# Stepwise changes to a nanobody against a DUF3870 domain-containing protein

Target, a DUF3870 domain-containing protein from Actinomycetes: MYGDDRIQQVLRNPRVVLVSGYARLPDSVASHSQYQRLGVVLAVDTADGRVVAADTTLLTELARDFFRALVEGESVTEDVAELVRRVQTRYAGQSGAALTTALRRCLETYVQLREGDQLPADPGVGQEARP

Starting nanobody, numbered sequentially like the target: QVQLQESGGGLVQPGGSLRLSCAASGRTFIILNASWFRQAPGKEREFVATAFFGIGRIFYADSVQGRFTVSRDNAKNTVYLQMNSLKPEDTAVYYCAILVVLDDDTQEVYWGQGTQVTVSS

Predicted complex (target, then binder):
Amino acid sequence: MYGDDRIQQVLRNPRVVLVSGYARLPDSVASHSQYQRLGVVLAVDTADGRVVAADTTLLTELARDFFRALVEGESVTEDVAELVRRVQTRYAGQSGAALTTALRRCLETYVQLREGDQLPADPGVGQEARP
Amino acid sequence: QVQLQESGGGLVQPGGSLRLSCAASGRTFIILNASWFRQAPGKEREFVATAFFGIGRIFYADSVQGRFTVSRDNAKNTVYLQMNSLKPEDTAVYYCAILVVLDDDTQEVYWGQGTQVTVSS
Repeated sequence: MYGDDRIQQVLRNPRVVLVSGYARLPDSVASHSQYQRLGVVLAVDTADGRVVAADTTLLTELARDFFRALVEGESVTEDVAELVRRVQTRYAGQSGAALTTALRRCLETYVQLREGDQLPADPGVGQEARP
Repeated sequence: QVQLQESGGGLVQPGGSLRLSCAASGRTFIILNASWFRQAPGKEREFVATAFFGIGRIFYADSVQGRFTVSRDNAKNTVYLQMNSLKPEDTAVYYCAILVVLDDDTQEVYWGQGTQVTVSS
């Protein structure tokens, strides 16, 4: 099964980091609650800045597989706006705006990790508050 | 804003167990991710475990898989790392880090101060 096993395997490579991003579902989306958030996780190989695995909280396996097909192998350091635009234009589901927002937050998180002190496999680090 | 208090470390014999706690307090927030890292003297900080609660996924380093478990108590705003079958190579300072979403939808990471775990005869 793709998903948990894939991300767990790529984490064995110490150059791979995990980044996450979350977005609130819009009020107009027929969902269970305004507390629900769409989540995206990207596993990125820091050697070349490319996505090696991805996961989301999209409701169907087909939607999750489609998202993976759009982003896996793509650069998170080159032509980032094109990657976001591809997802925005190719995914027409109810959660499309939330999906692109969550993706953008993943990409922003990756940039901040690379500008700061990088740790392999650092999960979803946003704006930092230093200890 | 948000403050973390780590606890639960100490000295334990090989084969023993400890439960680390990472308690969050402060303004209104929801914990979306929790991660544990550790750093032994003279070594780089290494990944131990991360839980993406907002996605429902938890990942562990190979060296701790099957021995360590991450969990959360939402009523107490506390994340736990249950460490079983401890080995001398688990000796390190353990750090928790959490990703929260605040009431203004801002998402921020906070780090704990670190808790010493020593596994020794």

All structures and effects on binding were computed, and none has been tested experimentally.

Step 1. The starting nanobody served as the template, with Leu32 changed to Arg in CDR1 and Val101 to Phe in CDR3. Both original residues packed against target Arg37, and Leu32 also against Tyr22. The changes were predicted to impair engagement severely. No reliable pose emerged, although a positive charge beside target Arg37 could plausibly have been repelled.

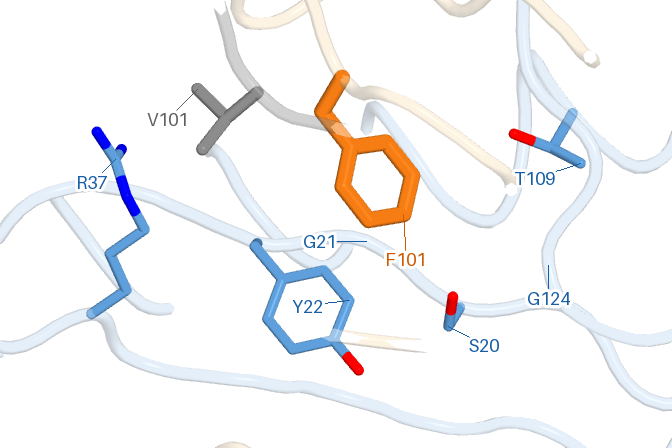
Val101 to Phe, overlaid on the template's pose near target Tyr22 and Arg37, with the old side chain gray, the new one orange and target residues blue. Each close-up shows one of several predicted models, with close polar atoms joined by dashes; the description keeps to bonds found in a majority of the models.

Step 2. Phe52 (CDR2), which lay against target Leu18, Ser20, Val41 and Pro123, became Tyr. Val109 (CDR3), which touched target Val125 and shared a backbone hydrogen bond with Ala129, became Pro. The variant was a worse predicted binder than the template. Tyr52 lost target Pro123, and Pro109 traded both contacts for Ala121. Proline lacks an amide hydrogen, which may explain the missing bond.

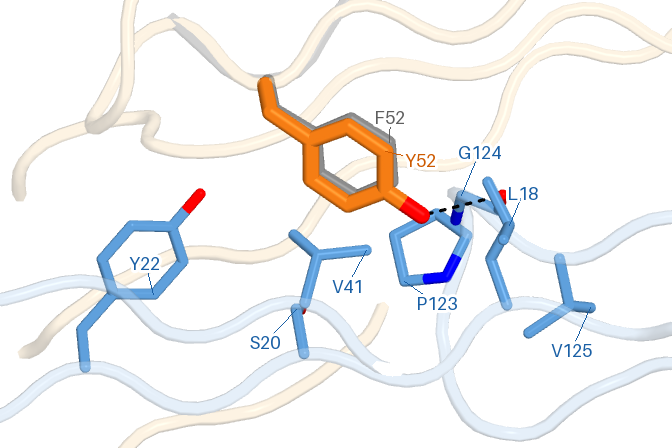
Phe52 to Tyr, near target Leu18, Ser20 and Val41.

Step 3. Gly54 (CDR2), which grazed target Tyr22 and Thr57, became Ser, and Tyr110 (CDR3), which rested on target Ala129, became Leu. The computed result was a large setback. Neither replacement made a firm contact, and as the pose shifted, binder Ile55 left target Tyr22, Gly39 and Val40, probably a costly loss.

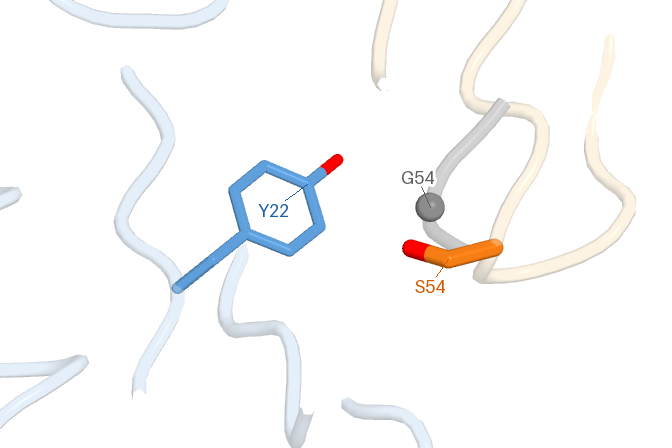
Gly54 to Ser, beside target Tyr22.

Step 4. The changes were Asn33 to Asp, Arg57 to Ser, Phe59 to Leu and Leu99 to Ile. On the target, Asn33 had hydrogen-bonded to Ser20 and Tyr22, Arg57 had paired with Asp55, Phe59 had covered helical Ile7, Gln8 and Leu11, and Leu99 had touched Tyr22. The modeled grip loosened greatly. Asp33 kept its bonds, but the other replacements made little or no contact, suggesting that charge and bulk in CDR2 were missed.

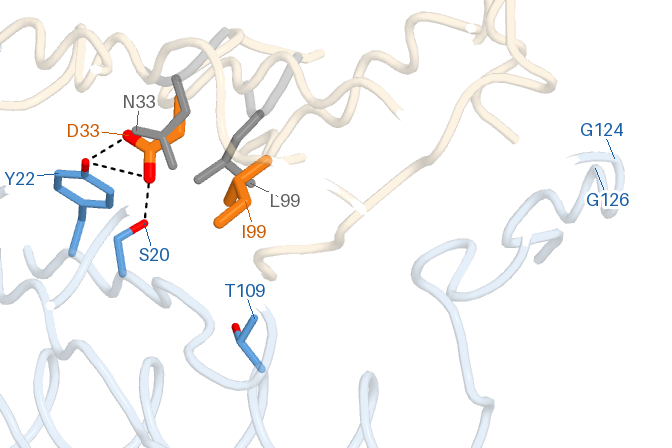
Asn33 to Asp and Leu99 to Ile, near target Ser20 and Tyr22.

Step 5. Asn33 became Tyr, Val101 became Glu, Gln107 became Val and Tyr110 became Leu. Besides the contacts already described, this involved Gln107, which bonded to the backbone of target Tyr22 and packed on Arg105. Predicted affinity fell sharply. The nanobody adopted a different pose, with Tyr33 at target Val80 and Glu108, perhaps because two polar anchors at the original site were gone.

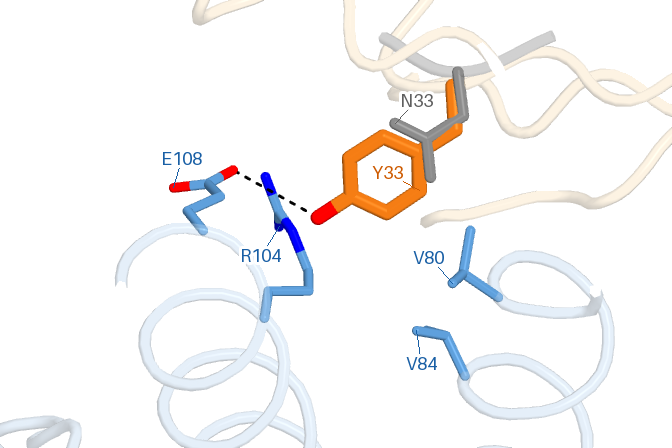
Asn33 to Tyr, with the old binder overlaid on the new pose, near target Val80 and Glu108.

Step 6. Phe52 became Asn, Gly54 became Thr, Phe59 became His and Val109 became Ser. The two phenylalanines had covered target residues including Leu11, Leu18 and Val41, while Gly54 had grazed Tyr22 and Val109 had touched Val125. Engagement was expected to suffer badly. No dependable pose was found, but polar replacements probably suited these greasy surfaces poorly.

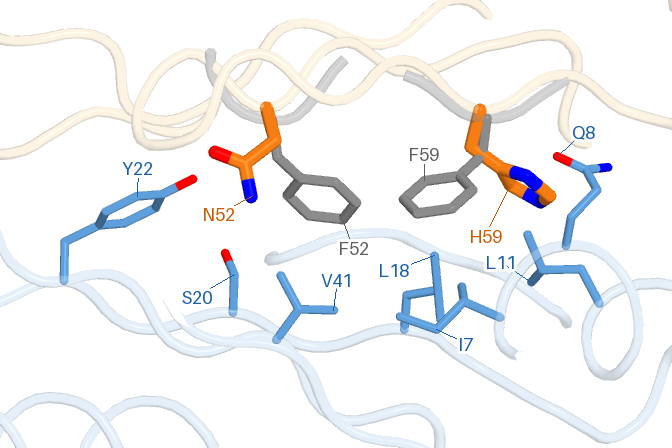
Phe52 to Asn and Phe59 to His, overlaid on the template's pose near target Leu11, Leu18 and Val41.

Step 7. Phe52, on the target strands around Leu18 and Val41, became Leu, and Glu108 (CDR3), which had no stable contact, became Tyr. The variant was a better predicted binder and became the template. Leu52 kept only target Val41, and Tyr108 found no steady partner. However, the pose shifted, adding hydrogen bonds from binder Asp105 to target Arg105 and from binder Gln107 to target Ser20, so the benefit may have been indirect.

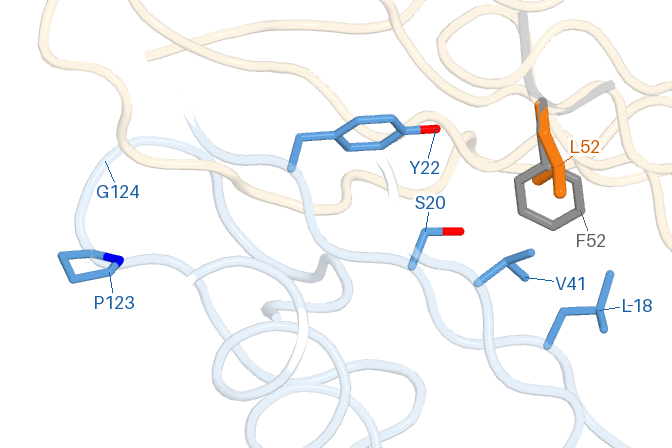
Phe52 to Leu, near target Leu18 and Val41.

Step 8. Asn33, bonded to target Ser20 and Tyr22, became Asp, and Asp103 (CDR3), without a steady partner, became Glu. The prediction was a setback. Both positions behaved as before, leaving no local explanation, though a shift in pose cost binder Gln107 its bond to target Ser20 and binder Ile55 its contact with target Val40.

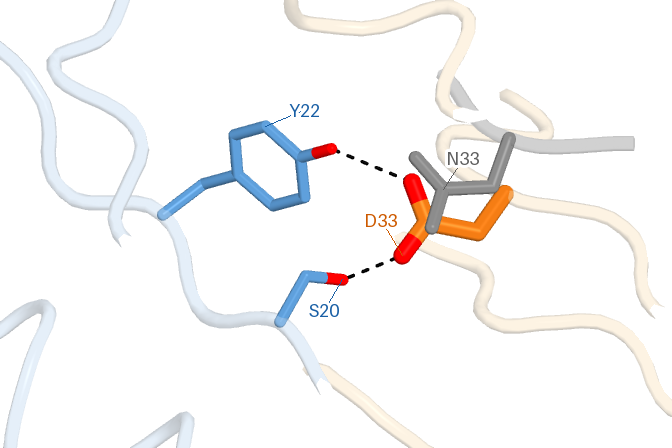
Asn33 to Asp, beside target Ser20 and Tyr22.

Step 9. Gly54 became Val, Ile55 became Val, Arg57 became Leu and Val101 became Ile. On the target, Gly54 had grazed Tyr22, Ile55 had spanned Tyr22, Gly39, Val40, Val41 and Thr57, Arg57 had paired with Asp5 and Asp55, and Val101 had touched Arg37. The computed grip weakened markedly. Val54 packed on target Tyr22, but the other replacements made only glancing contact. Shortening residue 55 and neutralizing residue 57 probably outweighed that gain.

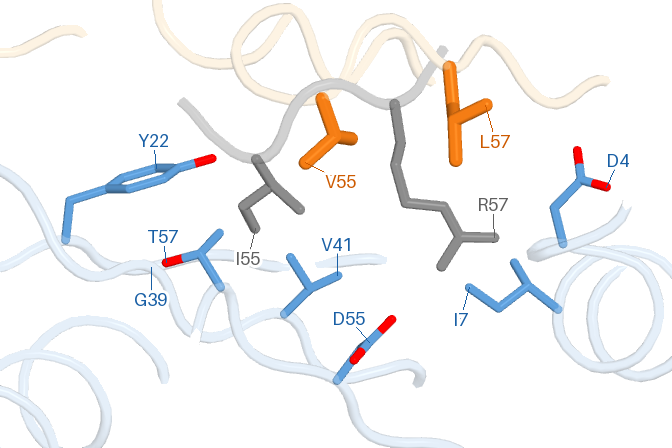
Ile55 to Val and Arg57 to Leu, near target Tyr22, Val41 and Asp55.

Step 10. Asn33 became Asp and Leu99 (CDR3) became Tyr, where both had contacted target Ser20 and Tyr22. Expected affinity dropped steeply. These contacts persisted, but the pose moved and both hydrogen bonds gained in step 7 disappeared. The larger ring may have displaced CDR3.

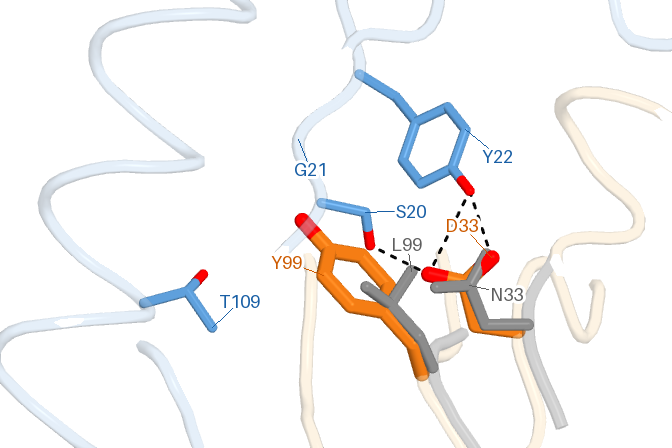
Leu99 to Tyr and Asn33 to Asp, near target Ser20 and Tyr22.

Step 11. Asn33 became Arg, Arg57 became Met, Leu102 became Phe and Asp105 became Glu. On the target, Asn33 had bonded to Ser20 and Tyr22, Arg57 had paired with Asp5 and Asp55, Leu102 had brushed Arg37, and Asp105 had formed salt bridges with Arg37 and Arg105. Modeled engagement was greatly impaired. No trustworthy pose remained to show why, although several polar anchors had been altered together.

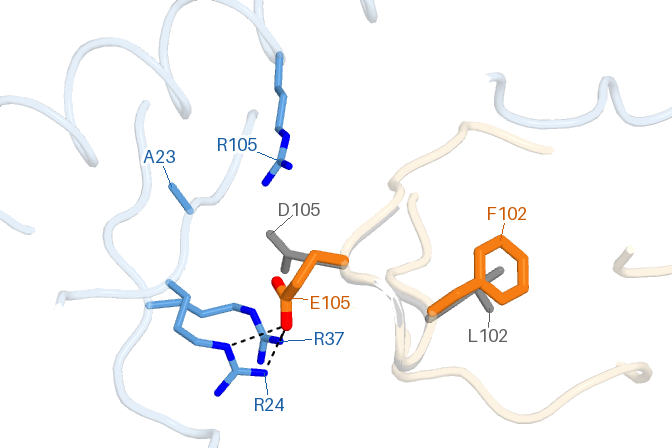
Asp105 to Glu and Leu102 to Phe, overlaid near target Arg24, Arg37 and Arg105.

Step 12. Asn33 became Asp, Gly54 became Ile, Ile55 became Phe and Val101 became Asp. The first three had bonded to, grazed and packed on target Tyr22, respectively, while Val101 had rested on target Arg37. The variant was predicted to bind better and became the template. Asp33 kept its bonds, Ile54 packed on target Tyr22, and Phe55 extended the old footprint to target Asp55 and Thr56. Asp101 formed salt bridges with target Arg24 and Arg37 and a backbone hydrogen bond to His32. Fuller packing and matched charge probably helped, though no change was isolated.

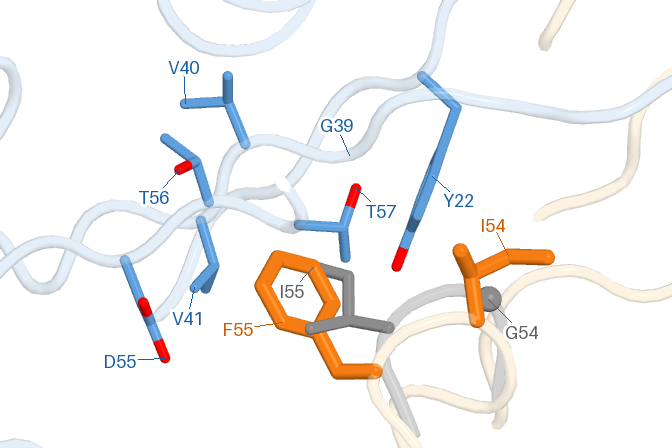
Ile55 to Phe and Gly54 to Ile, near target Tyr22, Val41 and Thr57.

Step 13. Phe29 became Trp, Asp101 became Tyr, Asp103 became Thr and Tyr110 became Phe. Asp101 had bridged target Arg24 and Arg37, Phe29 and Asp103 had skimmed target His32, and Tyr110 had no lasting contact. This was a major predicted setback. Phe110 reached target Ala129 and Tyr101 still touched both arginines, but their salt bridges to residue 101 vanished, as did the one between binder Asp105 and target Arg105. Lost negative charge was a likely cause.

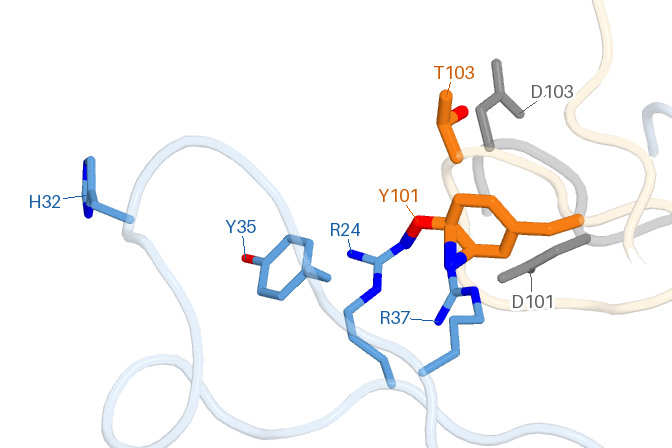
Asp101 to Tyr and Asp103 to Thr, near target Arg24, His32 and Arg37.

Step 14. Thr28 became Asn, Leu32 became Trp, Asp105 became Gln and Tyr108 became Thr. On the target, Thr28 had grazed His32, Leu32 had touched Tyr22, Asp105 had paired with Arg24 and Arg105, and Tyr108 had come to lie along Gly126, Gln127 and Glu128. The predicted grip loosened. Gln105 kept only a backbone bond, and Thr108 left the target loop. New contacts from Trp32 to target Arg37, and from binder Asp104 to target Arg24 and Arg37, apparently did not compensate.

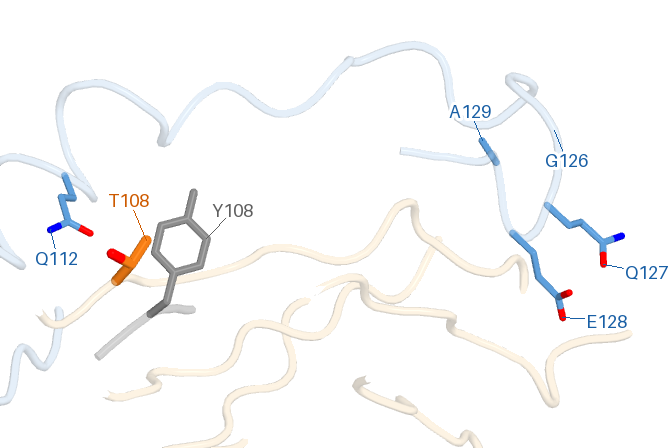
Tyr108 to Thr, near target Gly126, Gln127 and Glu128.

Step 15. Ile30 became Phe, Leu32 became Phe, Thr50 became Leu and Phe55 became Leu. On the target, Ile30 had touched His32 and Ser33, Leu32 Tyr22, Thr50 Leu18, and Phe55 the patch around Val41. Computed affinity fell substantially. Both new rings reached target Arg37, but Leu55 lost Val40 and Thr56, and binder Asp101 lost its bond to target His32. Crowding near the arginine and thinner packing at position 55 may both have contributed.

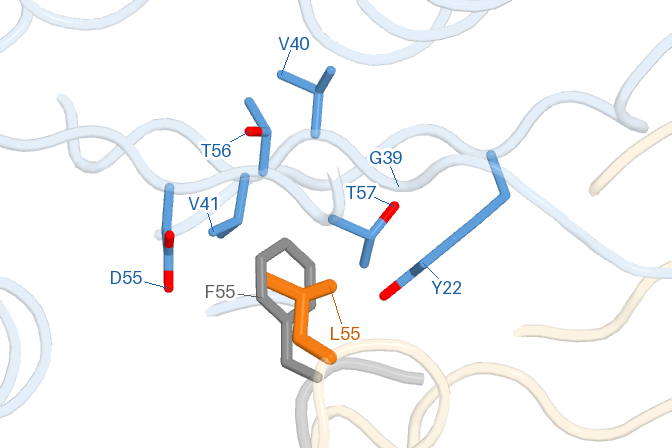
Phe55 to Leu, near target Tyr22, Val40 and Thr56.

Step 16. Thr28 became Met, Phe29 became Asp, Leu102 became Lys and Gln107 became Gly. The first two had skimmed target His32, Leu102 had bonded through its backbone to target Arg24, and Gln107 to the backbone of target Tyr22. Engagement was predicted to weaken. Asp29 gained a salt bridge to target Arg24, but Lys102 lost its bond and Gly107 made no steady contact. Removing the glutamine and placing lysine near an arginine were plausible causes.

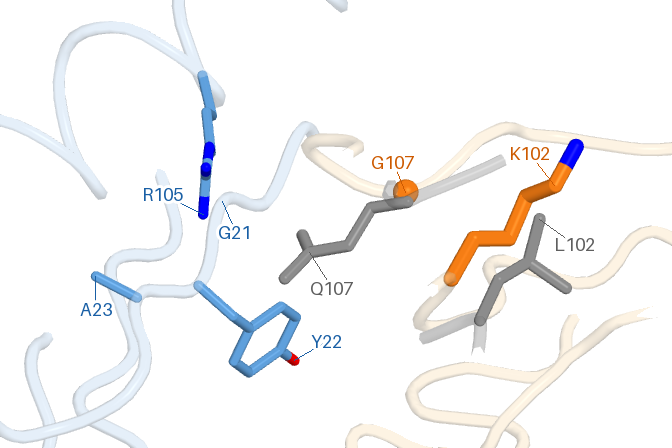
Gln107 to Gly and Leu102 to Lys, near target Tyr22 and Arg105.

The best design came from step 12 and included the changes from step 7. It had a confidently modeled interface and was predicted to bind far better than the starting nanobody.

Final sequence: QVQLQESGGGLVQPGGSLRLSCAASGRTFIILDASWFRQAPGKEREFVATALFIFGRIFYADSVQGRFTVSRDNAKNTVYLQMNSLKPEDTAVYYCAILVDLDDDTQYVYWGQGTQVTVSS

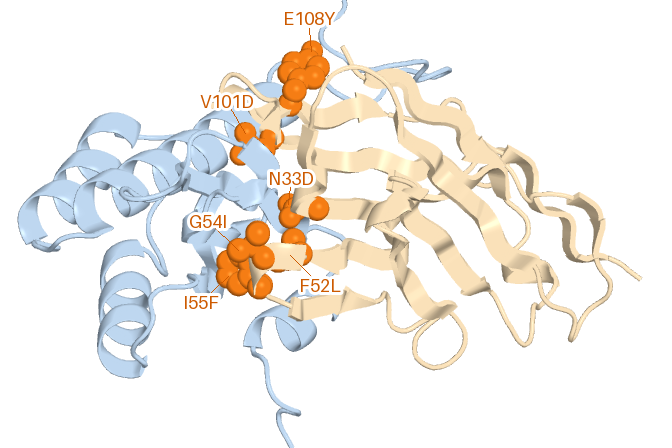
The final complex, with the target pale blue, the binder pale orange and changed side chains as orange spheres.

The predictions favored nonpolar packing on the target strands around Tyr22 and Val41, supplied by binder Leu32, Leu52, Ile54, Phe55 and Leu99. A small hydrogen-bonding residue at binder position 33 suited target Ser20 and Tyr22, and Gln107 secured the neighboring backbone. Around this center, they favored complementary charges: binder Asp101 and Asp105 for target Arg24, Arg37 and Arg105, and binder Arg57 for target Asp4 and Asp5. Aromatic binder residues covered the edges, Phe59 on the helix at target Leu11 and Tyr108 on the loop at target Gln127.

Although changes were always made in combination, the predictions argued against shrinking binder residues 55, 59 or 107, enlarging 33 or 99, making 52 polar, neutralizing 57, 101 or 105, or adding positive charge near the target's arginines.